Edits to a minibinder against a Streptomyces SH3 domain-containing protein

The target is an SH3 domain-containing protein from Streptomyces.

Target sequence: MKFKSLGTAATAIAVFATALTGTVATAGTAAAASKPDCSSALVNVKPKATVNLRSSPKSSSTALGTWGKGQKGGVCFGDGKPATGGSYTACGKTSNKWYFGGPNSTSKEGWVPATCLPI

Starting binder: SPEEEADRLIEKLKKFEKDNPDVYETAKRLLEYPFLEEDKKDRKEIYQSALNILENLMRKHKDKPEVVKLLEEVYRFIKRMVEELKRELA

The two are predicted to dock like this:
């Protein structure tokens, strides 16, 4: 008498449980915010007001330092356009456009509201 | 005047506003922004940085002869501004 084995149900359950565990465990690494192309920069930029240098182009992100009103600095200008990020009201305007740069004096860089720069 | 020449170049650039907005927006900013700086040394440095930006932009659009041709006109204008400021500062 040949026994039709019952191992099919147990093996299938173990394989499915392992596969489900594997797919659930694949947490993606959070993508870092893209830094713009800084191979070319616009120089001698002076903010209209003191601004925070943000870690990402949104007002809720960490402030890394400041760029003072009228302080000379530069902005990354690789494609010549500000980046789109979180909405804000700054320097009398509501916008979602950001530049990446900072003052010459501190070497600190970050995201700043485009409305606060004269460009 | 230099301002009038810059305005004429911006008018020519408008043909790219819809199909190549990076060309229009970038070149327009590079033509307008230096006039806000009254210090001649600082303005010269802005114009010099603008030449580098335009070189990169022309490389990006090298397959579009009409774009490159107009950006070369902008480049020549900005180079003349640099040379004039060098003479004034000498």
């Amino acid at each position: 008498m040949k026994f039709k084995s019952l191992g099919t149900a147990a093996t299938a359950i173990a394989v499915f449980a392992t596969a489900l565990t594997g797919t659930v465990a694949t947490a993606g690494t959070a993508a870092a915010a893209s830094k713009p192309d800084c191979s070319s920069a616009l120089v001698n930029v002076k903010p209209k007001a003191t601004v925070n240098l943000r870690s990402s182009p949104k007002s809720s992100s960490t402030a890394l330092g400041t760029w003072g009103k009228g302080q000379k600095g530069g902005v990354c200008f690789g494609d010549g356009k500000p980046a789109t990020g979180g909405s804000y009201t700054a320097c009398g305007k509501t916008s979602n456009k950001w530049y990446f740069g900072g003052p010459n004096s501190t070497s600190k860089e970050g995201w700043v509201p485009a409305t606060c720069l004269p460009i | 005047s230099p301002e009038e020449e810059a305005d004429r170049l911006i008018e020519k650039l408008k043909k790219f506003e819809k199909d190549n907005p990076d060309v229009y927006e970038t070149a327009k900013r590079l033509l307008e922004y230096p006039f806000l700086e009254e210090d001649k040394k600082d303005r010269k440095e802005i114009y010099q940085s603008a030449l580098n930006i335009l070189e990169n932009l022309m490389r990006k659009h090298k397959d579009k002869p009409e774009v490159v041709k107009l950006l070369e006109e902008v480049y020549r204008f900005i180079k003349r501004m640099v040379e004039e400021l060098k003479r004034e500062l000498a």

All structures here are computed, and each change in binding is a model's judgment of the predicted interface, not a measurement.

The first design takes the starting binder as its parent and changes Pro21 to Trp in helix 2 and Ser49 to Tyr in helix 3. It ranks far worse. Trp21 reaches target Lys81, where proline had no steady contact, and Tyr49 rests against target Val43 as serine did. Binder Ile53, however, loses target Leu42, so the added bulk may disturb how the helices sit. The parent stays.

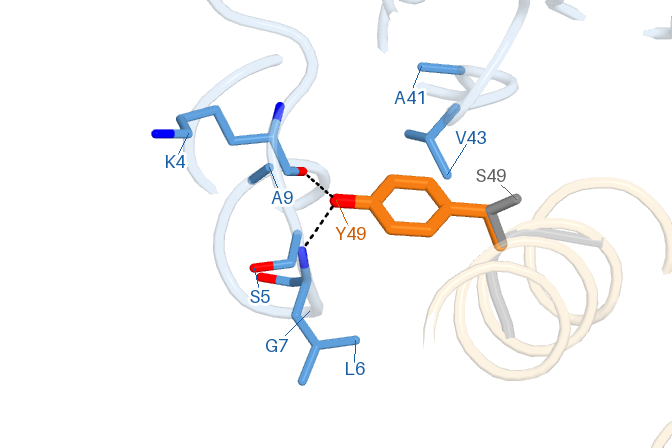
Ser49 to Tyr near target Ala41 and Val43, with the old binder laid onto the new pose, the old side chain gray, the new one orange and target residues blue. Only one of the repeated predictions is pictured each time, with dashes for its possible hydrogen bonds; the text follows the consensus of the predictions, so the two can differ.

Next come Thr26 to Val and Lys28 to Arg, both in helix 2. The design scores level with the parent and is not kept. Valine, similar in shape to threonine, lies against target Gly80 just as before, and neither side chain at position 28 steadily meets the target.

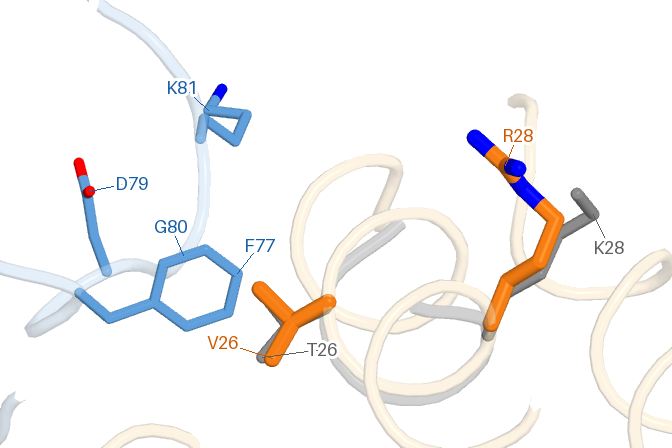
Thr26 to Val and Lys28 to Arg, with target Phe77, Asp79, Gly80 and Lys81.

Changing Glu37 to Tyr in a loop and Ile53 to Ser in helix 3 is predicted to weaken binding. Tyr37 trades a salt bridge with target Lys46 for contact with target Asn44. Ser53 gives up isoleucine's packing against target Leu42 and Phe77 and hydrogen bonds to target Ser40 and Ala41. The binder shifts, and the new bonds apparently do not repay the losses.

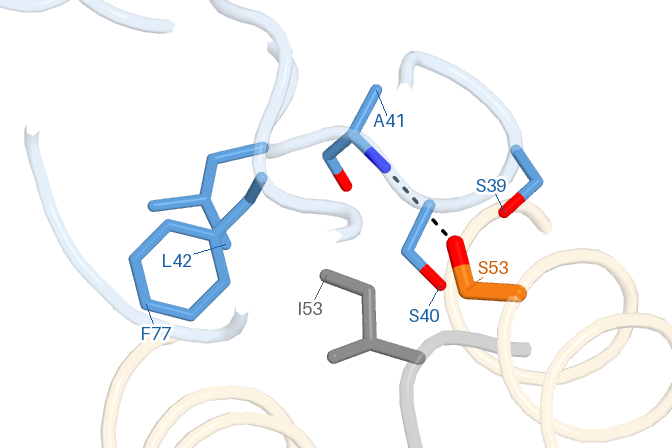
Ile53 to Ser among target Ser40, Ala41, Leu42 and Phe77.

With Glu45 to Asn and Ile53 to Asn, both in helix 3, the design scores far below the parent. The shorter Asn45 loses the hydrogen bond to target Asn44 and only grazes the surface. Asn53 bonds to target Ser40 and the Ala41 backbone instead of covering target Leu42 and Phe77, a patch that probably prefers a nonpolar partner.

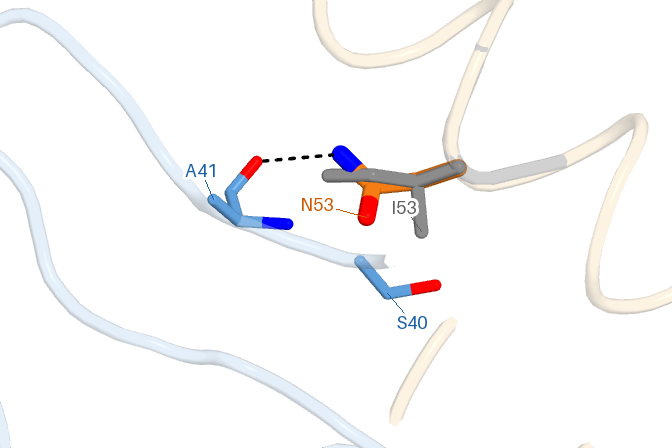
Ile53 to Asn beside target Ser40 and Ala41, with the old binder laid onto the new pose.

Tyr33 to Val in helix 2, paired with Glu45 to Asn, is predicted to diminish binding sharply. In the parent, Tyr33 lies against target Leu42, Pro118 and Ile119 and bonds to the backbone of target Asn44. Valine is probably too small to span that surface, but the model cannot place this binder reliably, so its contacts are unknown.

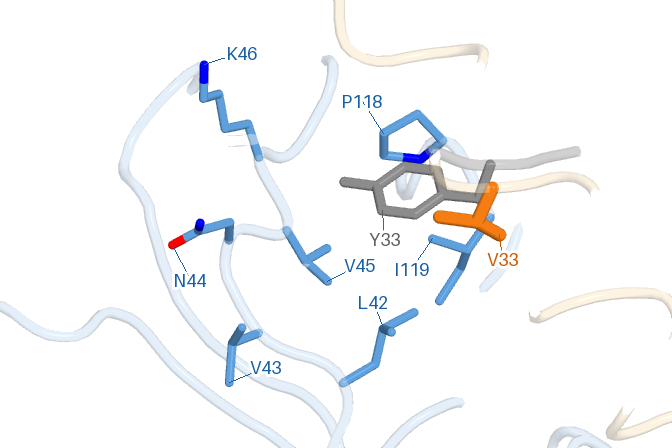
Tyr33 to Val, with target Leu42, Asn44, Pro118 and Ile119.

Another design combines Leu30 to Phe in helix 2 with Ser49 to Met in helix 3. It ranks much worse. The parent's Leu30 touches target Phe77, and its Ser49 touches target Val43. Both replacements are larger and might crowd the interface, though there is no dependable pose to confirm it.

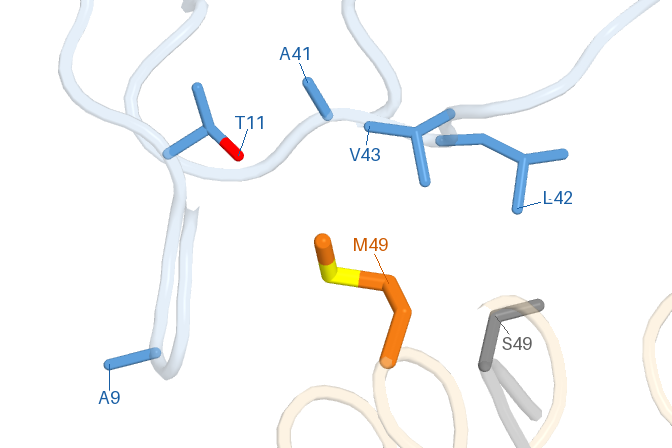
Ser49 to Met near target Ala41, Leu42 and Val43.

Glu45 to Met and Ile46 to Arg, neighbors in helix 3, put the design far below the parent. Met45 loses the hydrogen bond to target Asn44. Arg46 keeps isoleucine's contact with that residue and adds a bond to its backbone, while binder Tyr33 gains bonds to the backbone of target Val43 and Val45. Extra contacts need not mean a better design: the loss of glutamate, or the cost of confining a charged arginine, may outweigh them.

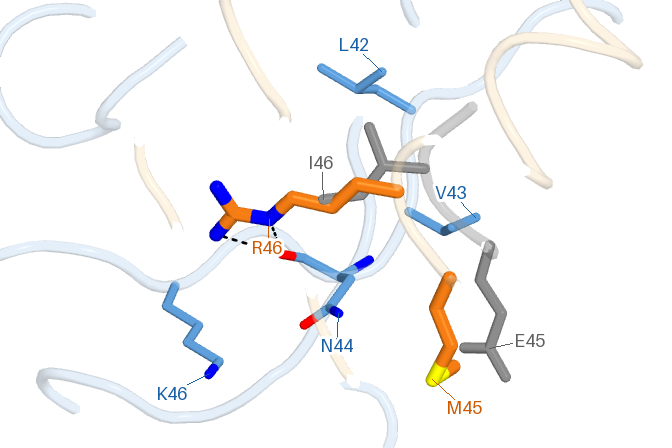
Ile46 to Arg and Glu45 to Met beside target Val43 and Asn44.

The edits Glu25 to Lys in helix 2 and Asp42 to Asn in helix 3 are predicted to weaken binding greatly. Position 25 has no steady contact either way. Asn42 still holds target Asn44, but the salt bridges to target Lys46 and Lys72 give way to a hydrogen bond with Lys72. Both edits make the binder more positive, which may suit this lysine-bearing site poorly.

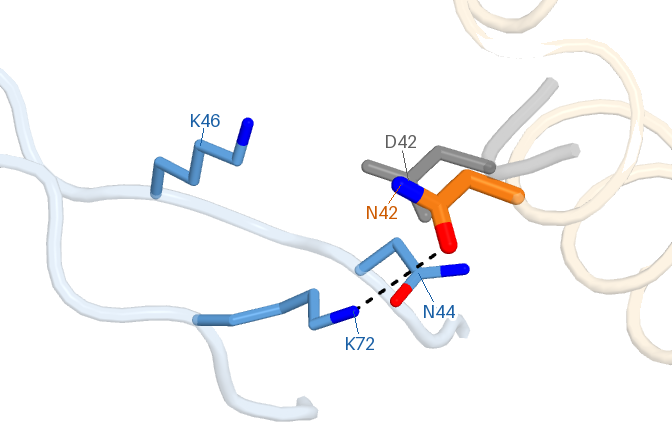
Binder Asp42 to Asn, with target Asn44, Lys46 and Lys72.

Pro21 to Asp in helix 2 comes with Asp42 to Leu in helix 3. The pair is predicted to boost binding, and this design becomes the parent. Asp21 forms a new salt bridge with target Lys81. Binder Leu42 loses aspartate's salt bridges but keeps the contacts with target Asn44 and leans on target Lys72, whose long carbon chain can partner a nonpolar group. Binder Arg29 also gains a bond to the backbone of target Gly80. Either edit, or both, could account for the gain.

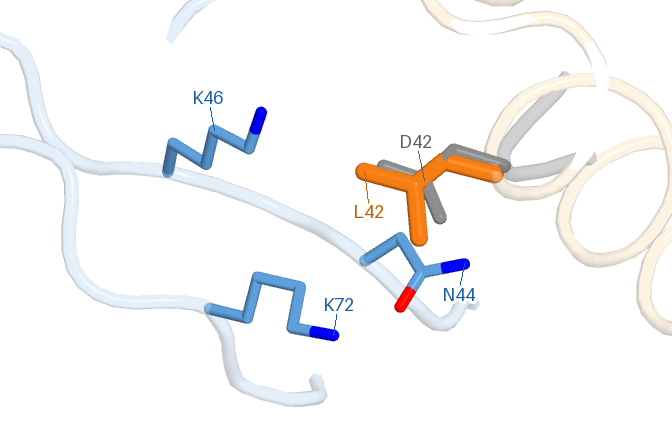
Binder Asp42 to Leu, with target Asn44, Lys46 and Lys72.

On this parent, Leu42 to Val and Ile53 to Thr, both in helix 3, rank worse. Val42 still touches target Asn44 but loses the hydrogen bond to it and the contact with target Lys72. Thr53 keeps target Phe77 and bonds to target Ser40, yet lets go of target Leu42. The salt bridge from binder Asp21 also disappears, suggesting that the effect spreads to helix 2.

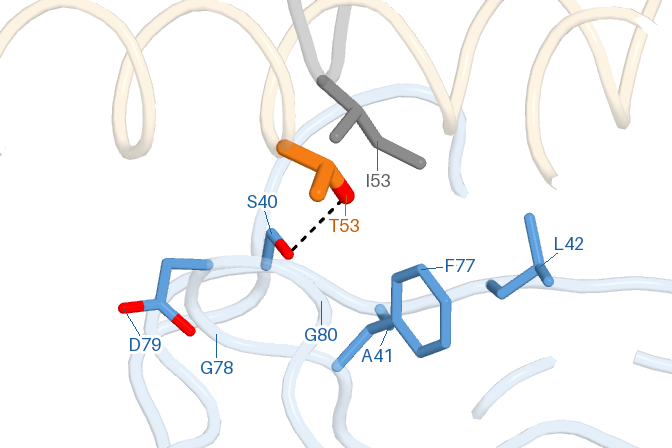
Ile53 to Thr among target Ser40, Leu42, Phe77 and Asp79.

Lys28 to Arg in helix 2 and Glu84 to Lys in helix 4 give a design that scores above the parent, and both are carried forward. Neither position steadily touches the target, before or after. Binder Arg29 gains contact with target Ile119, while binder Thr26 and Arg29 lose bonds to the target backbone. These contacts do not explain the improvement.

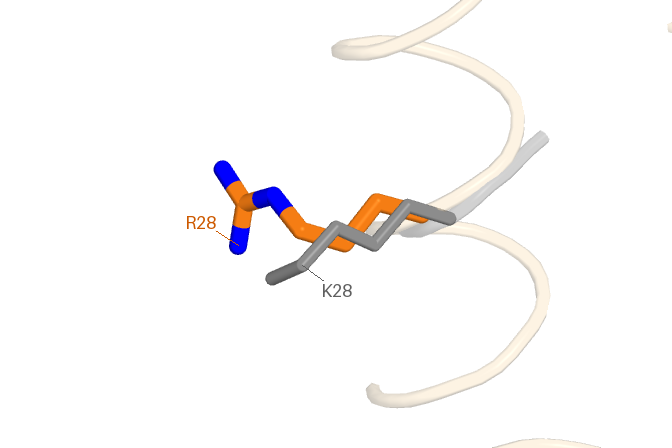
Lys28 to Arg, with no target residue close enough to be drawn.

Changing Arg29 to Tyr in helix 2 and Ile46 to Leu in helix 3 is predicted to diminish binding severely. The parent's Arg29 lies against target Phe77 and Ile119 and hydrogen bonds to target Tyr99, while its Ile46 meets target Asn44. A rigid ring may be unable to copy arginine's flexible reach, but the new complex is too uncertain to show what either edit does.

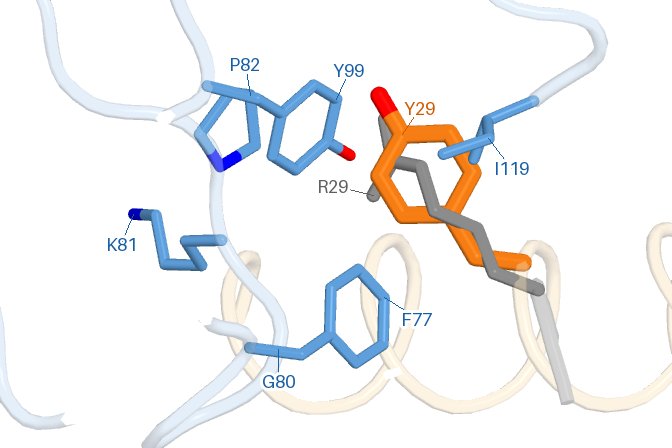
Arg29 to Tyr, with target Phe77, Gly80, Tyr99 and Ile119.

The next design carries Ile10 to Val in helix 1 and Tyr33 to Phe in helix 2. It is predicted to strengthen binding and becomes the parent. Position 10 makes no steady target contact. Without the hydroxyl, Phe33 loses the bond to the backbone of target Asn44, but it keeps target Val45, Pro118 and Ile119 and adds target Leu42. The ring seems to matter more than the hydroxyl on this nonpolar patch, although Val10 may also contribute.

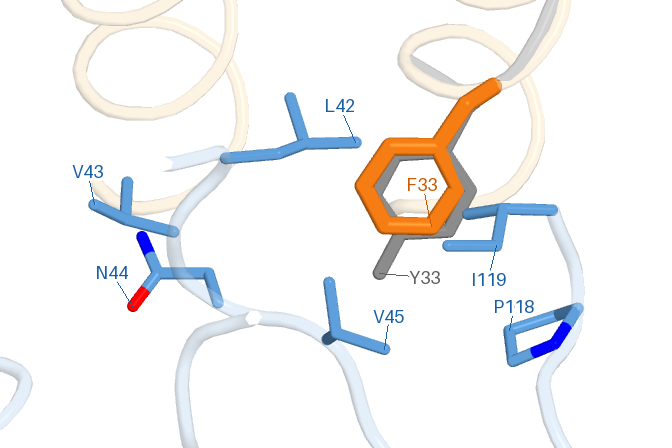
Tyr33 to Phe among target Leu42, Val45, Pro118 and Ile119, with the old binder laid onto the new pose.

Binder Leu42 to Asp and Arg59 to Glu, both in helix 3, leave predicted binding about the same, so the parent stays. Asp42 keeps leucine's contacts with target Asn44 and Lys72 and adds a salt bridge to the latter. Position 59 has no steady partner. It appears that either leucine or aspartate can serve beside this lysine.

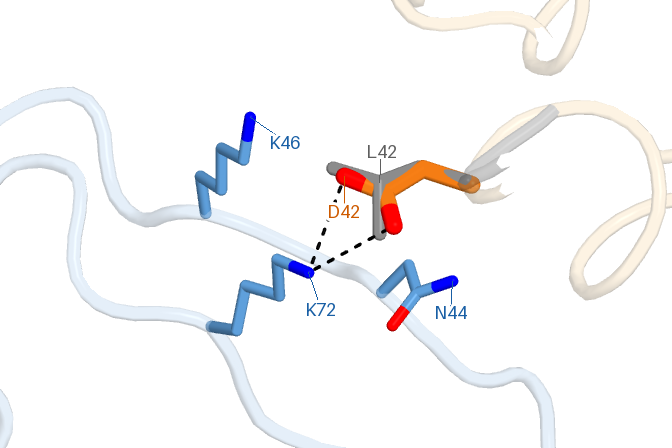
Binder Leu42 to Asp, with target Asn44, Lys46 and Lys72.

With Glu45 to Thr and Asn52 to His in helix 3, the design ranks worse. Thr45 only skims target Val43 and Asn44, losing the hydrogen bond to Asn44, and position 52 has no lasting contact in either form. Elsewhere, binder Thr26 gains target Phe77 and binder Glu25 loses target Lys81. The missing hydrogen bond is a plausible cause.

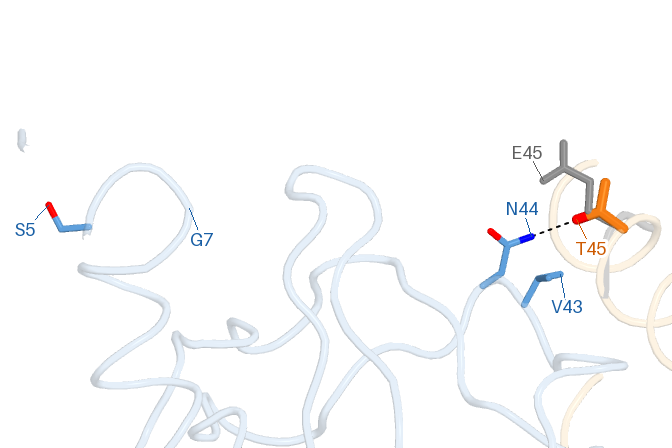
Glu45 to Thr near target Val43 and Asn44.

Thr26 to Asn in helix 2 and Glu45 to Ser in helix 3 score far below the parent. Asn26 keeps target Gly80, bonds to its backbone and reaches target Phe77. Ser45 loses the bond to target Asn44, like every earlier replacement there. That pattern points to glutamate's importance, though it is never edited alone.

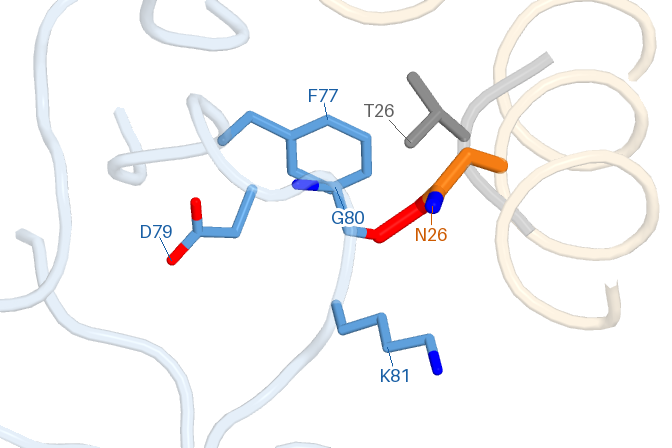
Thr26 to Asn beside target Phe77 and Gly80.

Binder Leu42 to Ser and Ile46 to Thr, both in helix 3, are predicted to weaken binding substantially. Ser42 keeps its backbone bond to target Asn44 and hydrogen bonds to target Lys72, while Thr46 bonds to target Asn44 and the Val43 backbone. Both positions lose their packing, however, and small polar side chains seem a poor substitute.

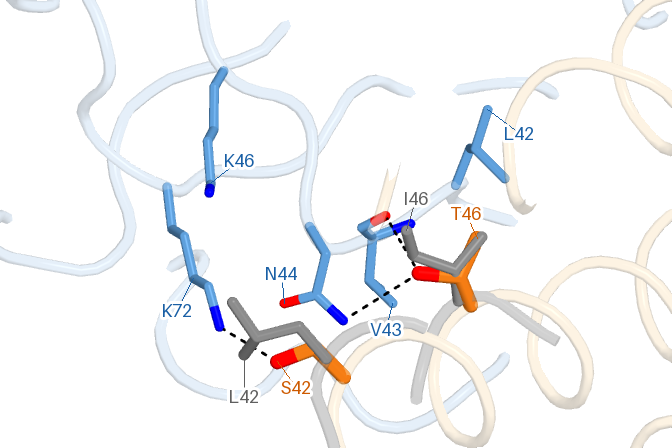
Binder Leu42 to Ser and Ile46 to Thr, with target Val43, Asn44 and Lys72.

The best design carries Ile10 to Val, Pro21 to Asp, Lys28 to Arg, Tyr33 to Phe, Asp42 to Leu and Glu84 to Lys. It ranks far better than the starting binder, and its interface is predicted with confidence.

Final binder: SPEEEADRLVEKLKKFEKDNDDVYETARRLLEFPFLEEDKKLRKEIYQSALNILENLMRKHKDKPEVVKLLEEVYRFIKRMVEKLKRELA

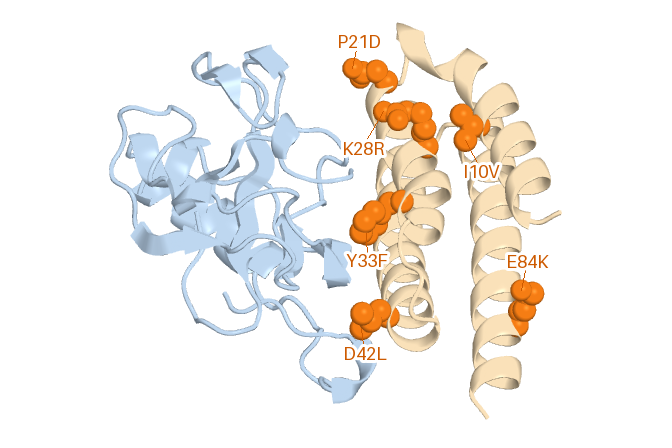
The final complex, with the target pale blue, the binder pale orange and the side chains that differ from the start as orange spheres.

The predictions favor a binder that meets this target with helices 2 and 3, though the paired edits make each preference an inference. On helix 2, they favor an acidic residue at position 21 for target Lys81, arginine at 29 for target Phe77, Tyr99 and Ile119, and leucine at 30 for target Phe77. Position 33 suits an aromatic ring, phenylalanine in the best design, against target Leu42, Val45, Pro118 and Ile119. In the following loop, binder Glu37 pairs with target Lys46.

On helix 3, they favor surrounding target Asn44 with leucine or aspartate at position 42, glutamate at 45 and isoleucine at 46. A small residue at 49 fits beside target Val43, and isoleucine at 53 covers target Leu42 and Phe77. The predictions argue against enlarging position 49, shrinking 33, replacing Glu45, or trading the packing at 42, 46 and 53 for small, neutral polar side chains, even when those add hydrogen bonds.